# Reshaping a nanobody against a Limnobaculum DUF2513 protein

A leucine near the start of a target helix sits between charged neighbours, with all three of the starting nanobody's binding loops, or CDRs, gathered around it. The target is a DUF2513 domain-containing protein from Limnobaculum, possibly just one domain of it. Nothing here is measured: structures and effects on binding are all computed.

Target sequence: MRRAMKRDLELLEVILSKVEQQPQGAPFITNKDFPNRDPALVAAHIQLLCDKHYIMAAQNGDDKWSISRITFDGYDYLELLRESTLT

Starting nanobody: QVQLQESGGGLVQPGGSLRLSCAASGDIPDSAIMGWYRQAPGHQRELVAVKMGEIRINYTESVKGRFTISRDNARKMVYLQMNSLKPEDTAVYYCNAIDLERGEGPREKIEYWGQGTQVTVSS

Predicted starting complex, target first:
């Protein structure tokens, strides 16, 4: 079943923040680790971040995406997202 | 090319209400961060309200509980409902849009500003 996807900057920030907070040695964050979000929508946003080279991620099965790291540019983008909503 | 046009400003007595509107024309993405800023004579422009997506909304402390930002993506409109107005709310109010999708790098944003609408709160 196919659904239209809209870009969600809040979700991009949430994904990046969760990866940033991951302790060294912890399992990789996946699209299924966001309990308040649709895993398919998270997977789509992981791919958007990959397209921009802001993260490194890989598909591990039909519907599972794992994020291995944030890139240098990804950290810069996360800072921009955070700055753009501060008072 | 994106253009922003504010309307709805005017003169109002303390305690009154106004609703500001901002019409966006051109190719502004639904993901754009929309905001309202204000500038009083002799002061720097300050953030009033900013909205990213459906949930993330911030207000400057002095307007919390009195002002509400909202957005109608279908009509390409952003609103600022201003209630319980005070003389210190007197300022030119500017609509702002920030595009974080079309920049050429991870630190580039594209900003658009309206020309402003005057709000005067006076007895």
């Amino acid at each position: 079943m196919r659904r239209a996807m809209k870009r969600d900057l809040e979700l991009l920030e949430v994904i990046l923040s969760k990866v940033e907070q991951q302790p060294q040695g912890a399992p990789f964050i996946t699209n299924k680790d966001f309990p308040n979000r649709d895993p398919a929508l998270v997977a789509a946003h992981i791919q958007l971040l990959c397209d921009k080279h802001y993260i490194m991620a890989a598909q591990n099965g039909d519907d599972k995406w794992s994020i291995s790291r944030i890139t240098f540019d990804g950290y810069d983008y996360l800072e921009l997202l955070r700055e753009s909503t501060l008072t | 090319q994106v253009q922003l046009q504010e309307s709805g400003g005017g003169l109002v007595q303390p305690g009154g209400s106004l609703r500001l509107s901002c019409a966006a024309s051109g190719d502004i993405p639904d993901s754009a961060i929309m905001g309202w800023y204000r500038q009083a004579p002799g002061h720097q422009r300050e953030l009033v309200a900013v909205k990213m997506g459906e949930i993330r909304i911030n207000y400057t402390e002095s307007v919390k509980g009195r002002f509400t930002i909202s957005r109608d993506n279908a009509r390409k409109m952003v609103y600022l409902q201003m209630n319980s107005l005070k003389p210190e709310d007197t300022a030119v109010y500017y609509c702002n849009a920030i595009d974080l999708e079309r920049g050429e790098g991870p630190r580039e944003k594209i900003e658009y500003w309206g020309q402003g609408t005057q709000v005067t709160v006076s007895s």

Numbering is sequential along each chain and follows no antibody scheme. The leucine is the target's Leu9, flanked by Arg7, Asp8 and Glu10. Every mutation is in the binder, and each mutant is compared with its parent, the best design so far.

## Arginine 107 to glycine

Arginine 107 to glycine in CDR3 likely makes a poorer binder than the parent. Arg107 lies against the target's Asp76 and forms a salt bridge, a pairing of opposite charges. Glycine has no side chain to do either, which may explain the decline, although the mutant's placement is too uncertain to show it.

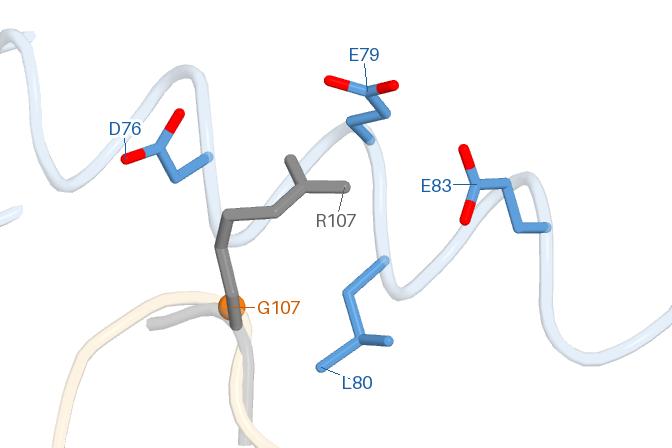
Arginine 107 to glycine near the target's Asp76 and Leu80, with the old side chain gray, the new residue orange and target residues blue. Only one of the repeated predictions is pictured each time, with dashes for its possible hydrogen bonds; a bond that most other predictions lack is treated as absent in the text.

## Isoleucine 33 to tyrosine, glycine 53 to proline, isoleucine 98 to leucine

With isoleucine 33 to tyrosine, glycine 53 to proline and isoleucine 98 to leucine, the binder is predicted to hold the target less firmly. Ile33 in CDR1 rests on the target's Leu9, while Gly53 in CDR2 and Ile98 in CDR3 only graze its Glu10 and Ser84, respectively. No reliable complex emerges, and the blame cannot be divided.

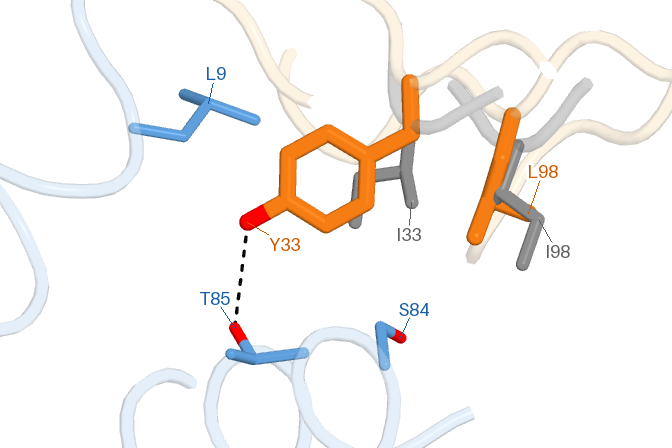
Isoleucine 33 to tyrosine and isoleucine 98 to leucine, beside the target's Leu9, Ser84 and Thr85.

## Glutamate 101 to isoleucine

As a result of glutamate 101 to isoleucine in CDR3, predicted affinity rises. Glu101 forms a salt bridge with the target's Arg7. Isoleucine gives that up but still packs on Arg7 and also reaches Leu9, while the binder's Ser31 eases off Leu9 and its Met52 off Glu10. Exposed salt bridges compete with water, so covering nonpolar surface is plausibly worth more here. This mutant becomes the parent.

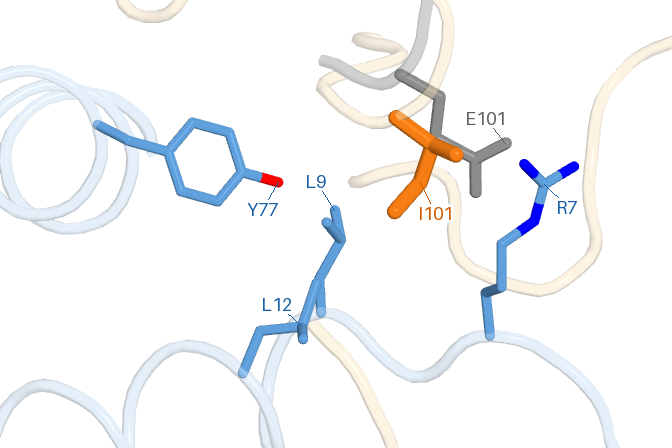
Glutamate 101 to isoleucine among the target's Arg7, Leu9, Leu12 and Tyr77.

## Isoleucine 33 to phenylalanine

Isoleucine 33 to phenylalanine probably yields a weaker binder. In the current parent, Ile33 touches the target's Leu9 and Thr85; the ring keeps Leu9 but trades Thr85 for Ser84. A compact, branched side chain may fit this space better than an aromatic one, which also agrees with the earlier mutant containing tyrosine.

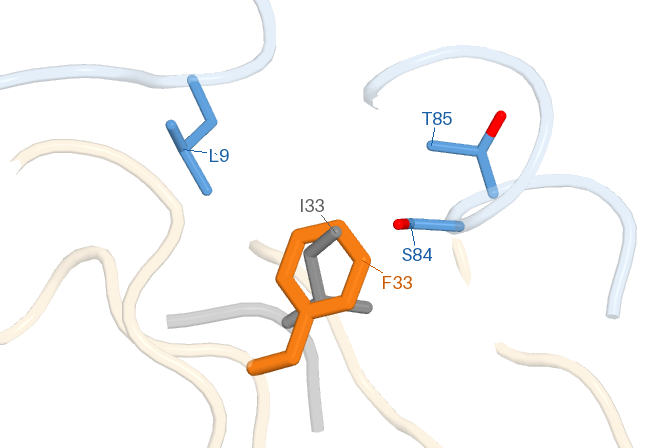
Isoleucine 33 to phenylalanine next to the target's Leu9, Ser84 and Thr85.

## Arginine 107 to glutamate

With arginine 107 to glutamate, the modelled hold on the target loosens. Glutamate still lies against the target's Asp76, but the salt bridge gives way to two negative charges close together. The binder's Met52 regains contact with the target's Glu10, without making up the difference. Alongside the glycine result, this suggests that position 107 benefits from a positive charge.

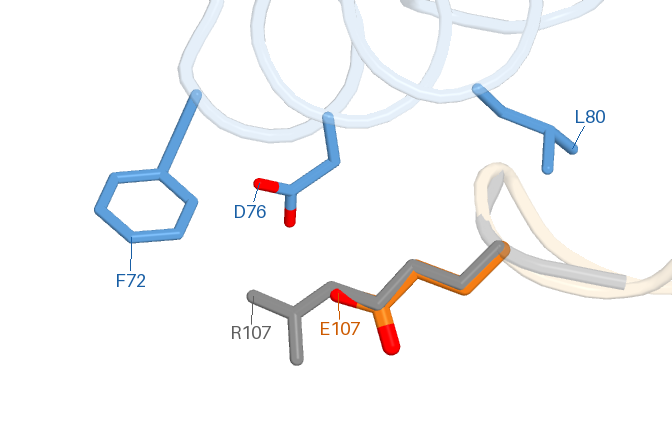
Arginine 107 to glutamate with the target's Phe72, Asp76 and Leu80.

## Proline 106 to leucine

Proline 106 to leucine in CDR3 brings a large loss of predicted affinity. Pro106 nestles among the target's Tyr54, Asp73, Asp76 and Tyr77, whereas the mutant has no dependable position on the target. Leucine is also nonpolar, so the missing ingredient may be proline's compact ring or its restraint on the backbone.

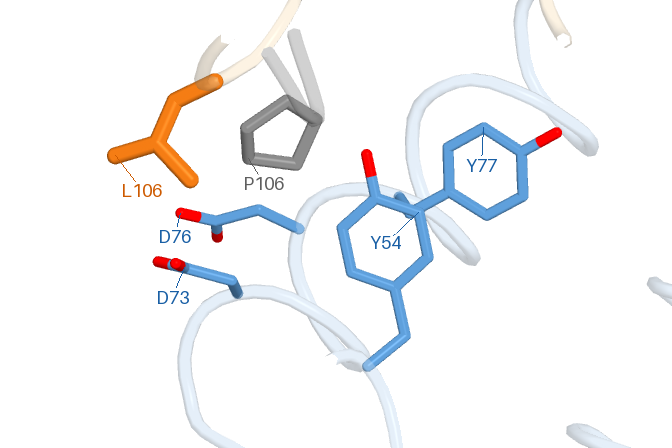
Proline 106 to leucine amid the target's Tyr54, Asp73, Asp76 and Tyr77.

## Serine 31 to glycine

Serine 31 to glycine in CDR1 leaves the binder likely on par with the parent. Both residues merely brush the target's Arg7 and Leu9, so the serine side chain seems to contribute little. The parent keeps Ser31.

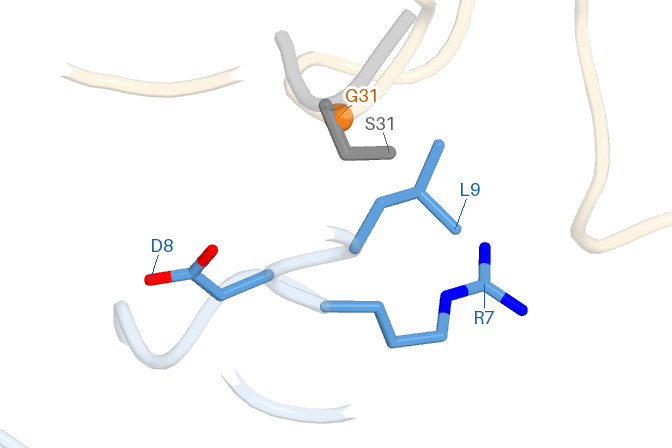
Serine 31 to glycine beside the target's Arg7, Asp8 and Leu9.

## Leucine 100 to arginine

With leucine 100 to arginine in CDR3, the binder is expected to hold the target far less firmly. Leu100 packs against the target's Leu9, Leu80 and Leu81, and its backbone hydrogen-bonds to Tyr77. The mutant cannot be placed with confidence, but a charge among leucines would shed water without finding a partner, a plausible source of the loss.

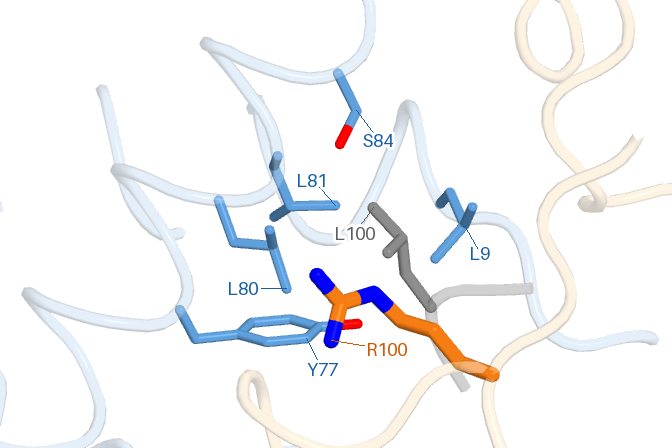
Leucine 100 to arginine, overlaid on the parent's pose, with the target's Leu9, Tyr77, Leu80 and Leu81.

## Leucine 100 to histidine

As a result of leucine 100 to histidine, computed affinity falls steeply. Again, no trustworthy arrangement replaces Leu100's fit among the target's leucines. Histidine is shorter than arginine and mostly uncharged, yet still polar. Together, the two mutants suggest that this patch needs a hydrocarbon side chain.

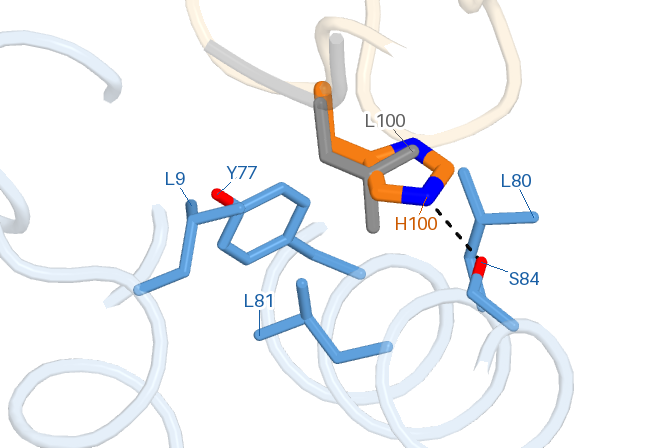
Leucine 100 to histidine facing the target's Leu9, Tyr77, Leu80 and Leu81.

## Isoleucine 55 to serine, isoleucine 101 to aspartate, glycine 105 to arginine

Isoleucine 55 to serine, isoleucine 101 to aspartate and glycine 105 to arginine together likely make a far poorer binder. Ile55 in CDR2 only skims the target's Glu10, and Gly105 in CDR3 its Tyr54, while Ile101 covers its Arg7 and Leu9. Returning an acid to position 101 is a reasonable suspect, but the mutations are not separated and the mutant's structure is uncertain.

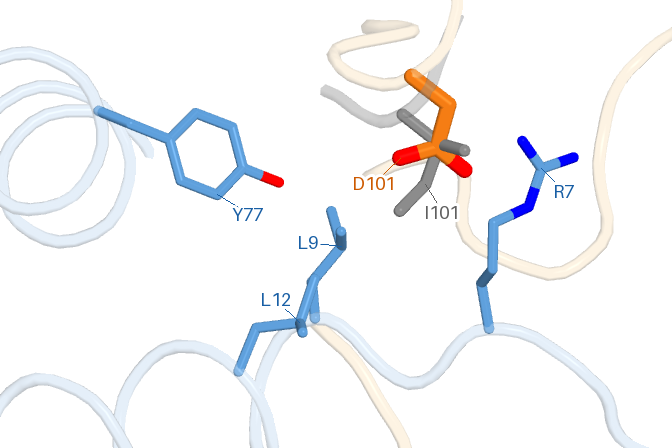
Isoleucine 101 to aspartate near the target's Arg7, Leu9, Leu12 and Tyr77.

## Glycine 105 to proline

With glycine 105 to proline, the predicted grip weakens. Proline packs on the target's Tyr54, which glycine hardly reaches, and the binder's Met52 and Leu100 gain packing on the target's Glu10 and Tyr77, respectively. However, the neighbouring Pro106 loses the target's Tyr54, Asp73 and Asp76. Stiffening the loop here seems to unseat a more valuable residue.

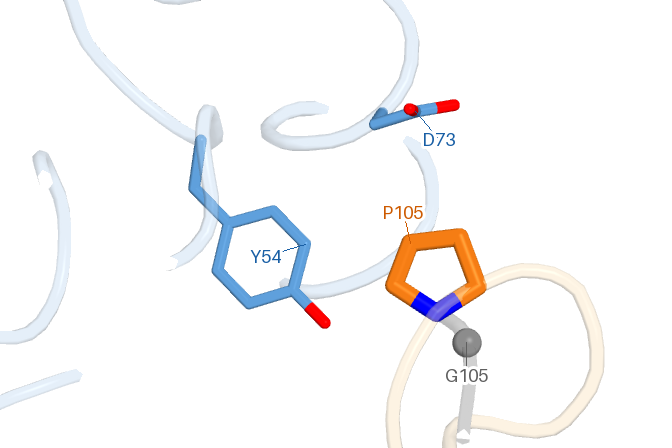
Glycine 105 to proline beside the target's Tyr54 and Asp73.

## Serine 31 to phenylalanine

Serine 31 to phenylalanine produces a gain in predicted affinity. Where serine barely reaches the target, the ring packs on its Arg7, and the binder's Ile101 now also touches the target's Leu12. Aromatic rings sit well against arginine's long, flat-ended side chain. Since glycine made little difference, added surface is the likely benefit, and Phe31 joins Ile101 in the parent.

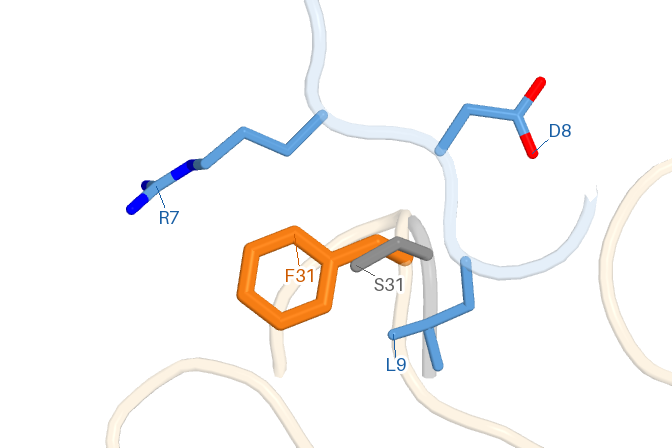
Serine 31 to phenylalanine alongside the target's Arg7, Asp8 and Leu9.

## Proline 106 to arginine

Proline 106 to arginine probably gives a much weaker binder. The target's Asp73 and Asp76 might seem natural partners, but arginine makes no lasting contact, and the binder's Arg107 stops packing on Asp76. A new hydrogen bond from the binder's Ile55 backbone to the target's Glu10 does not compensate. As with leucine, shape appears to be the problem.

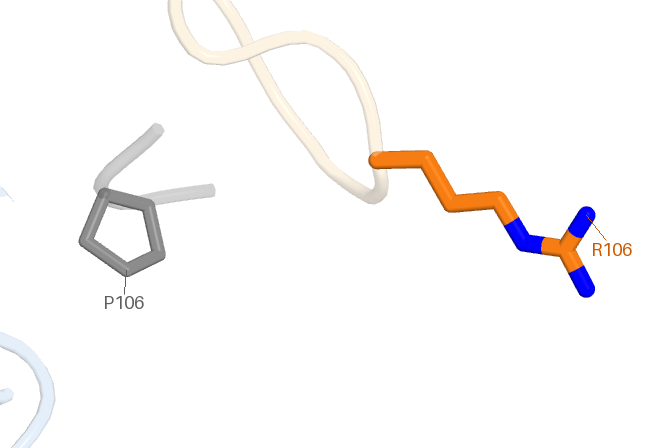
Proline 106 to arginine, with the parent overlaid on the mutant's pose and no target residue near enough to draw.

## Aspartate 30 to tyrosine, glutamate 54 to serine, isoleucine 55 to serine

With aspartate 30 to tyrosine, glutamate 54 to serine and isoleucine 55 to serine, the binder is predicted to hold the target more firmly. In CDR1, Asp30 has no steady partner, whereas Tyr30 lies on the target's Lys6 and Arg7 and hydrogen-bonds to the Arg7 backbone.

In CDR2, Glu54 and Ile55 scarcely touch the target's Glu10. Both serines hydrogen-bond to it through their backbones, and Ser55 adds its hydroxyl. Removing an acid near Glu10 may also help. No single mutation can take the credit, and all three pass into the parent.

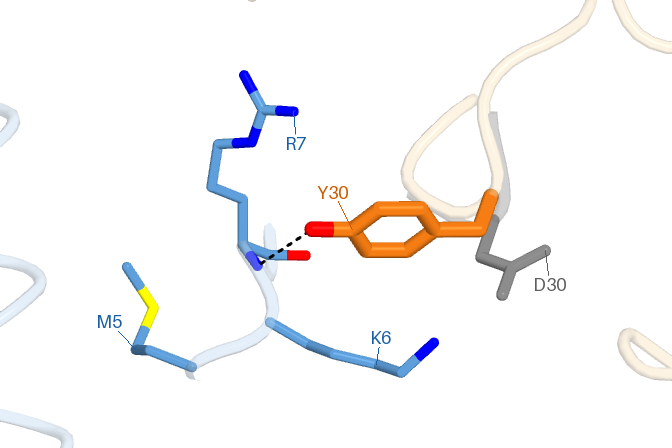
Aspartate 30 to tyrosine by the target's Met5, Lys6 and Arg7.

## Glycine 53 to lysine, arginine 56 to asparagine, arginine 107 to glutamine

As a result of glycine 53 to lysine, arginine 56 to asparagine and arginine 107 to glutamine, much of the predicted affinity is lost. Gly53 just brushes the target's Asp8 and Glu10. Arg56 in CDR2 packs on Glu10, bonds to it through the backbone and pairs with Glu13, while Arg107 pairs with the target's Asp76. Neutral replacements cannot keep these salt bridges, but without a credible mutant complex, each mutation's share is unknown.

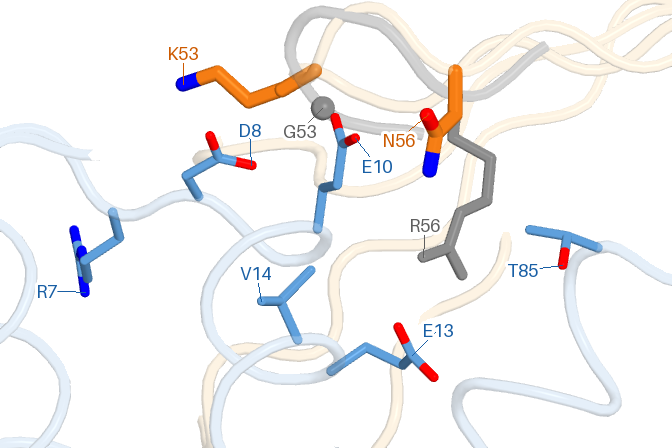
Glycine 53 to lysine and arginine 56 to asparagine, overlaid on the parent's pose, near the target's Asp8, Glu10 and Glu13.

## Arginine 56 to serine, asparagine 58 to leucine, isoleucine 101 to leucine

Arginine 56 to serine, asparagine 58 to leucine and isoleucine 101 to leucine likely make a far poorer binder. Serine cannot reproduce Arg56's salt bridge to the target's Glu13, nor leucine the hydrogen bond from Asn58 in CDR2 to the target's Thr85 backbone. Ile101 by now touches the target's Arg7, Leu9 and Leu12, with a backbone hydrogen bond to its Lys52. The mutant's placement is unresolved, so whether leucine alone would serve at 101 remains open.

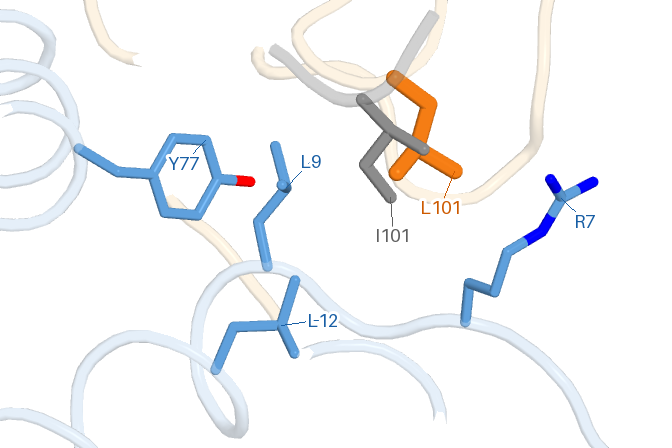
Isoleucine 101 to leucine, overlaid on the parent's pose, with the target's Arg7, Leu9, Leu12 and Tyr77.

## Valine 50 to threonine

With valine 50 to threonine in CDR2, the binder is expected to hold less firmly. Valine packs on the target's Thr85, which threonine hardly touches. The two are nearly the same shape, differing by a methyl exchanged for a hydroxyl, so this contact appears to depend on nonpolar surface.

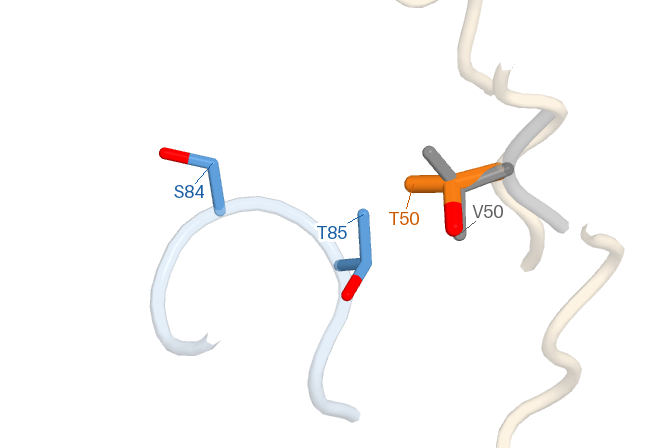
Valine 50 to threonine opposite the target's Ser84 and Thr85.

## Tyrosine 30 to aspartate, phenylalanine 31 to serine, serine 55 to aspartate

Tyrosine 30 to aspartate, phenylalanine 31 to serine and serine 55 to aspartate cause a large drop in computed affinity. Asp30 forms a salt bridge with the target's Lys6, but both rings are gone from its Arg7, which Ser31 only grazes. Asp55 replaces hydrogen bonds to the target's Glu10 with a like charge, and the binder's Ile101 loses the target's Leu12 and Lys52. Lost packing and repulsion may both contribute.

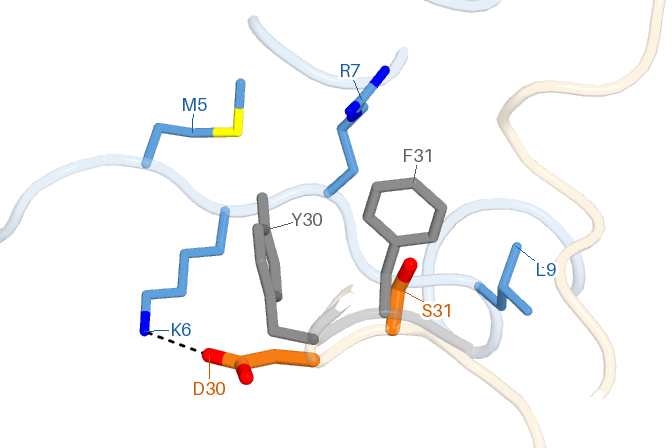
Tyrosine 30 to aspartate and phenylalanine 31 to serine, with the target's Met5, Lys6, Arg7 and Leu9.

## Proline 106 to glycine

Proline 106 to glycine probably makes a far weaker binder. Glycine removes the ring that sits against the target's Tyr54, Asp73, Asp76 and Tyr77, and no convincing complex is found. Larger and smaller replacements both fare badly, pointing to proline's particular shape and rigidity.

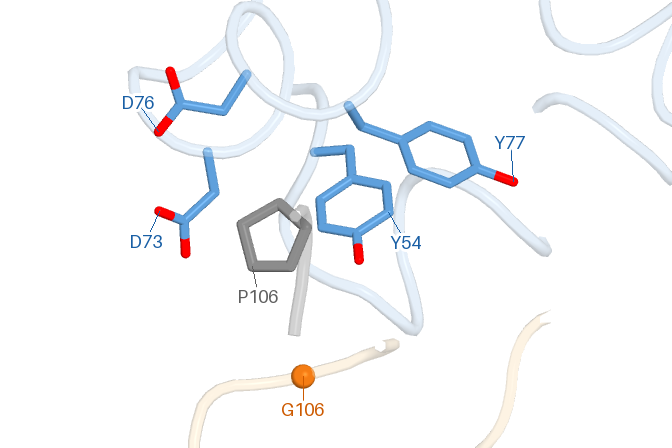
Proline 106 to glycine, overlaid on the parent's pose, among the target's Tyr54, Asp73, Asp76 and Tyr77.

## The resulting design

The best design carries aspartate 30 to tyrosine, serine 31 to phenylalanine, glutamate 54 to serine, isoleucine 55 to serine and glutamate 101 to isoleucine. It is predicted to bind far better than the starting nanobody, with a confidently modelled interface.

Final nanobody: QVQLQESGGGLVQPGGSLRLSCAASGDIPYFAIMGWYRQAPGHQRELVAVKMGSSRINYTESVKGRFTISRDNARKMVYLQMNSLKPEDTAVYYCNAIDLIRGEGPREKIEYWGQGTQVTVSS

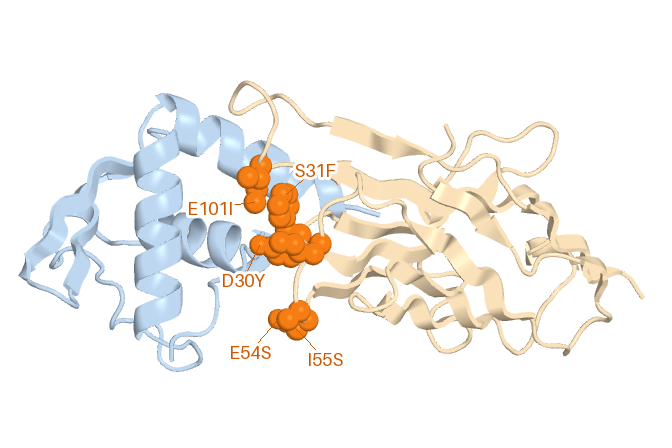
The whole final complex, with the target pale blue, the binder pale orange and the side chains that differ from the start as orange spheres.

## What this target wants

The predictions favor a nonpolar centre: Leu100 against the target's Leu9, Leu80 and Leu81, supported by Ile33 on Leu9 and Val50 on Thr85. They also favor the rigid Pro106 beside the target's Tyr54 and Tyr77, with flexible Gly105 before it, and Arg107 paired with the target's Asp76.

Around the target's Arg7, they prefer packing to charge pairing, through Ile101 and Phe31. Tyr30 extends that cover, and Ser54 and Ser55 offer hydrogen bonds to the target's Glu10, though these three are supported only as a group. Arg56 and Asn58 look worth keeping for the target's Glu13 and Thr85, also on evidence from combined mutations.

The predictions argue against polar side chains at binder positions 50 and 100, aromatic rings at 33, proline at 105, replacing Pro106, and acids facing the target's Asp76 or, less certainly, its Glu10.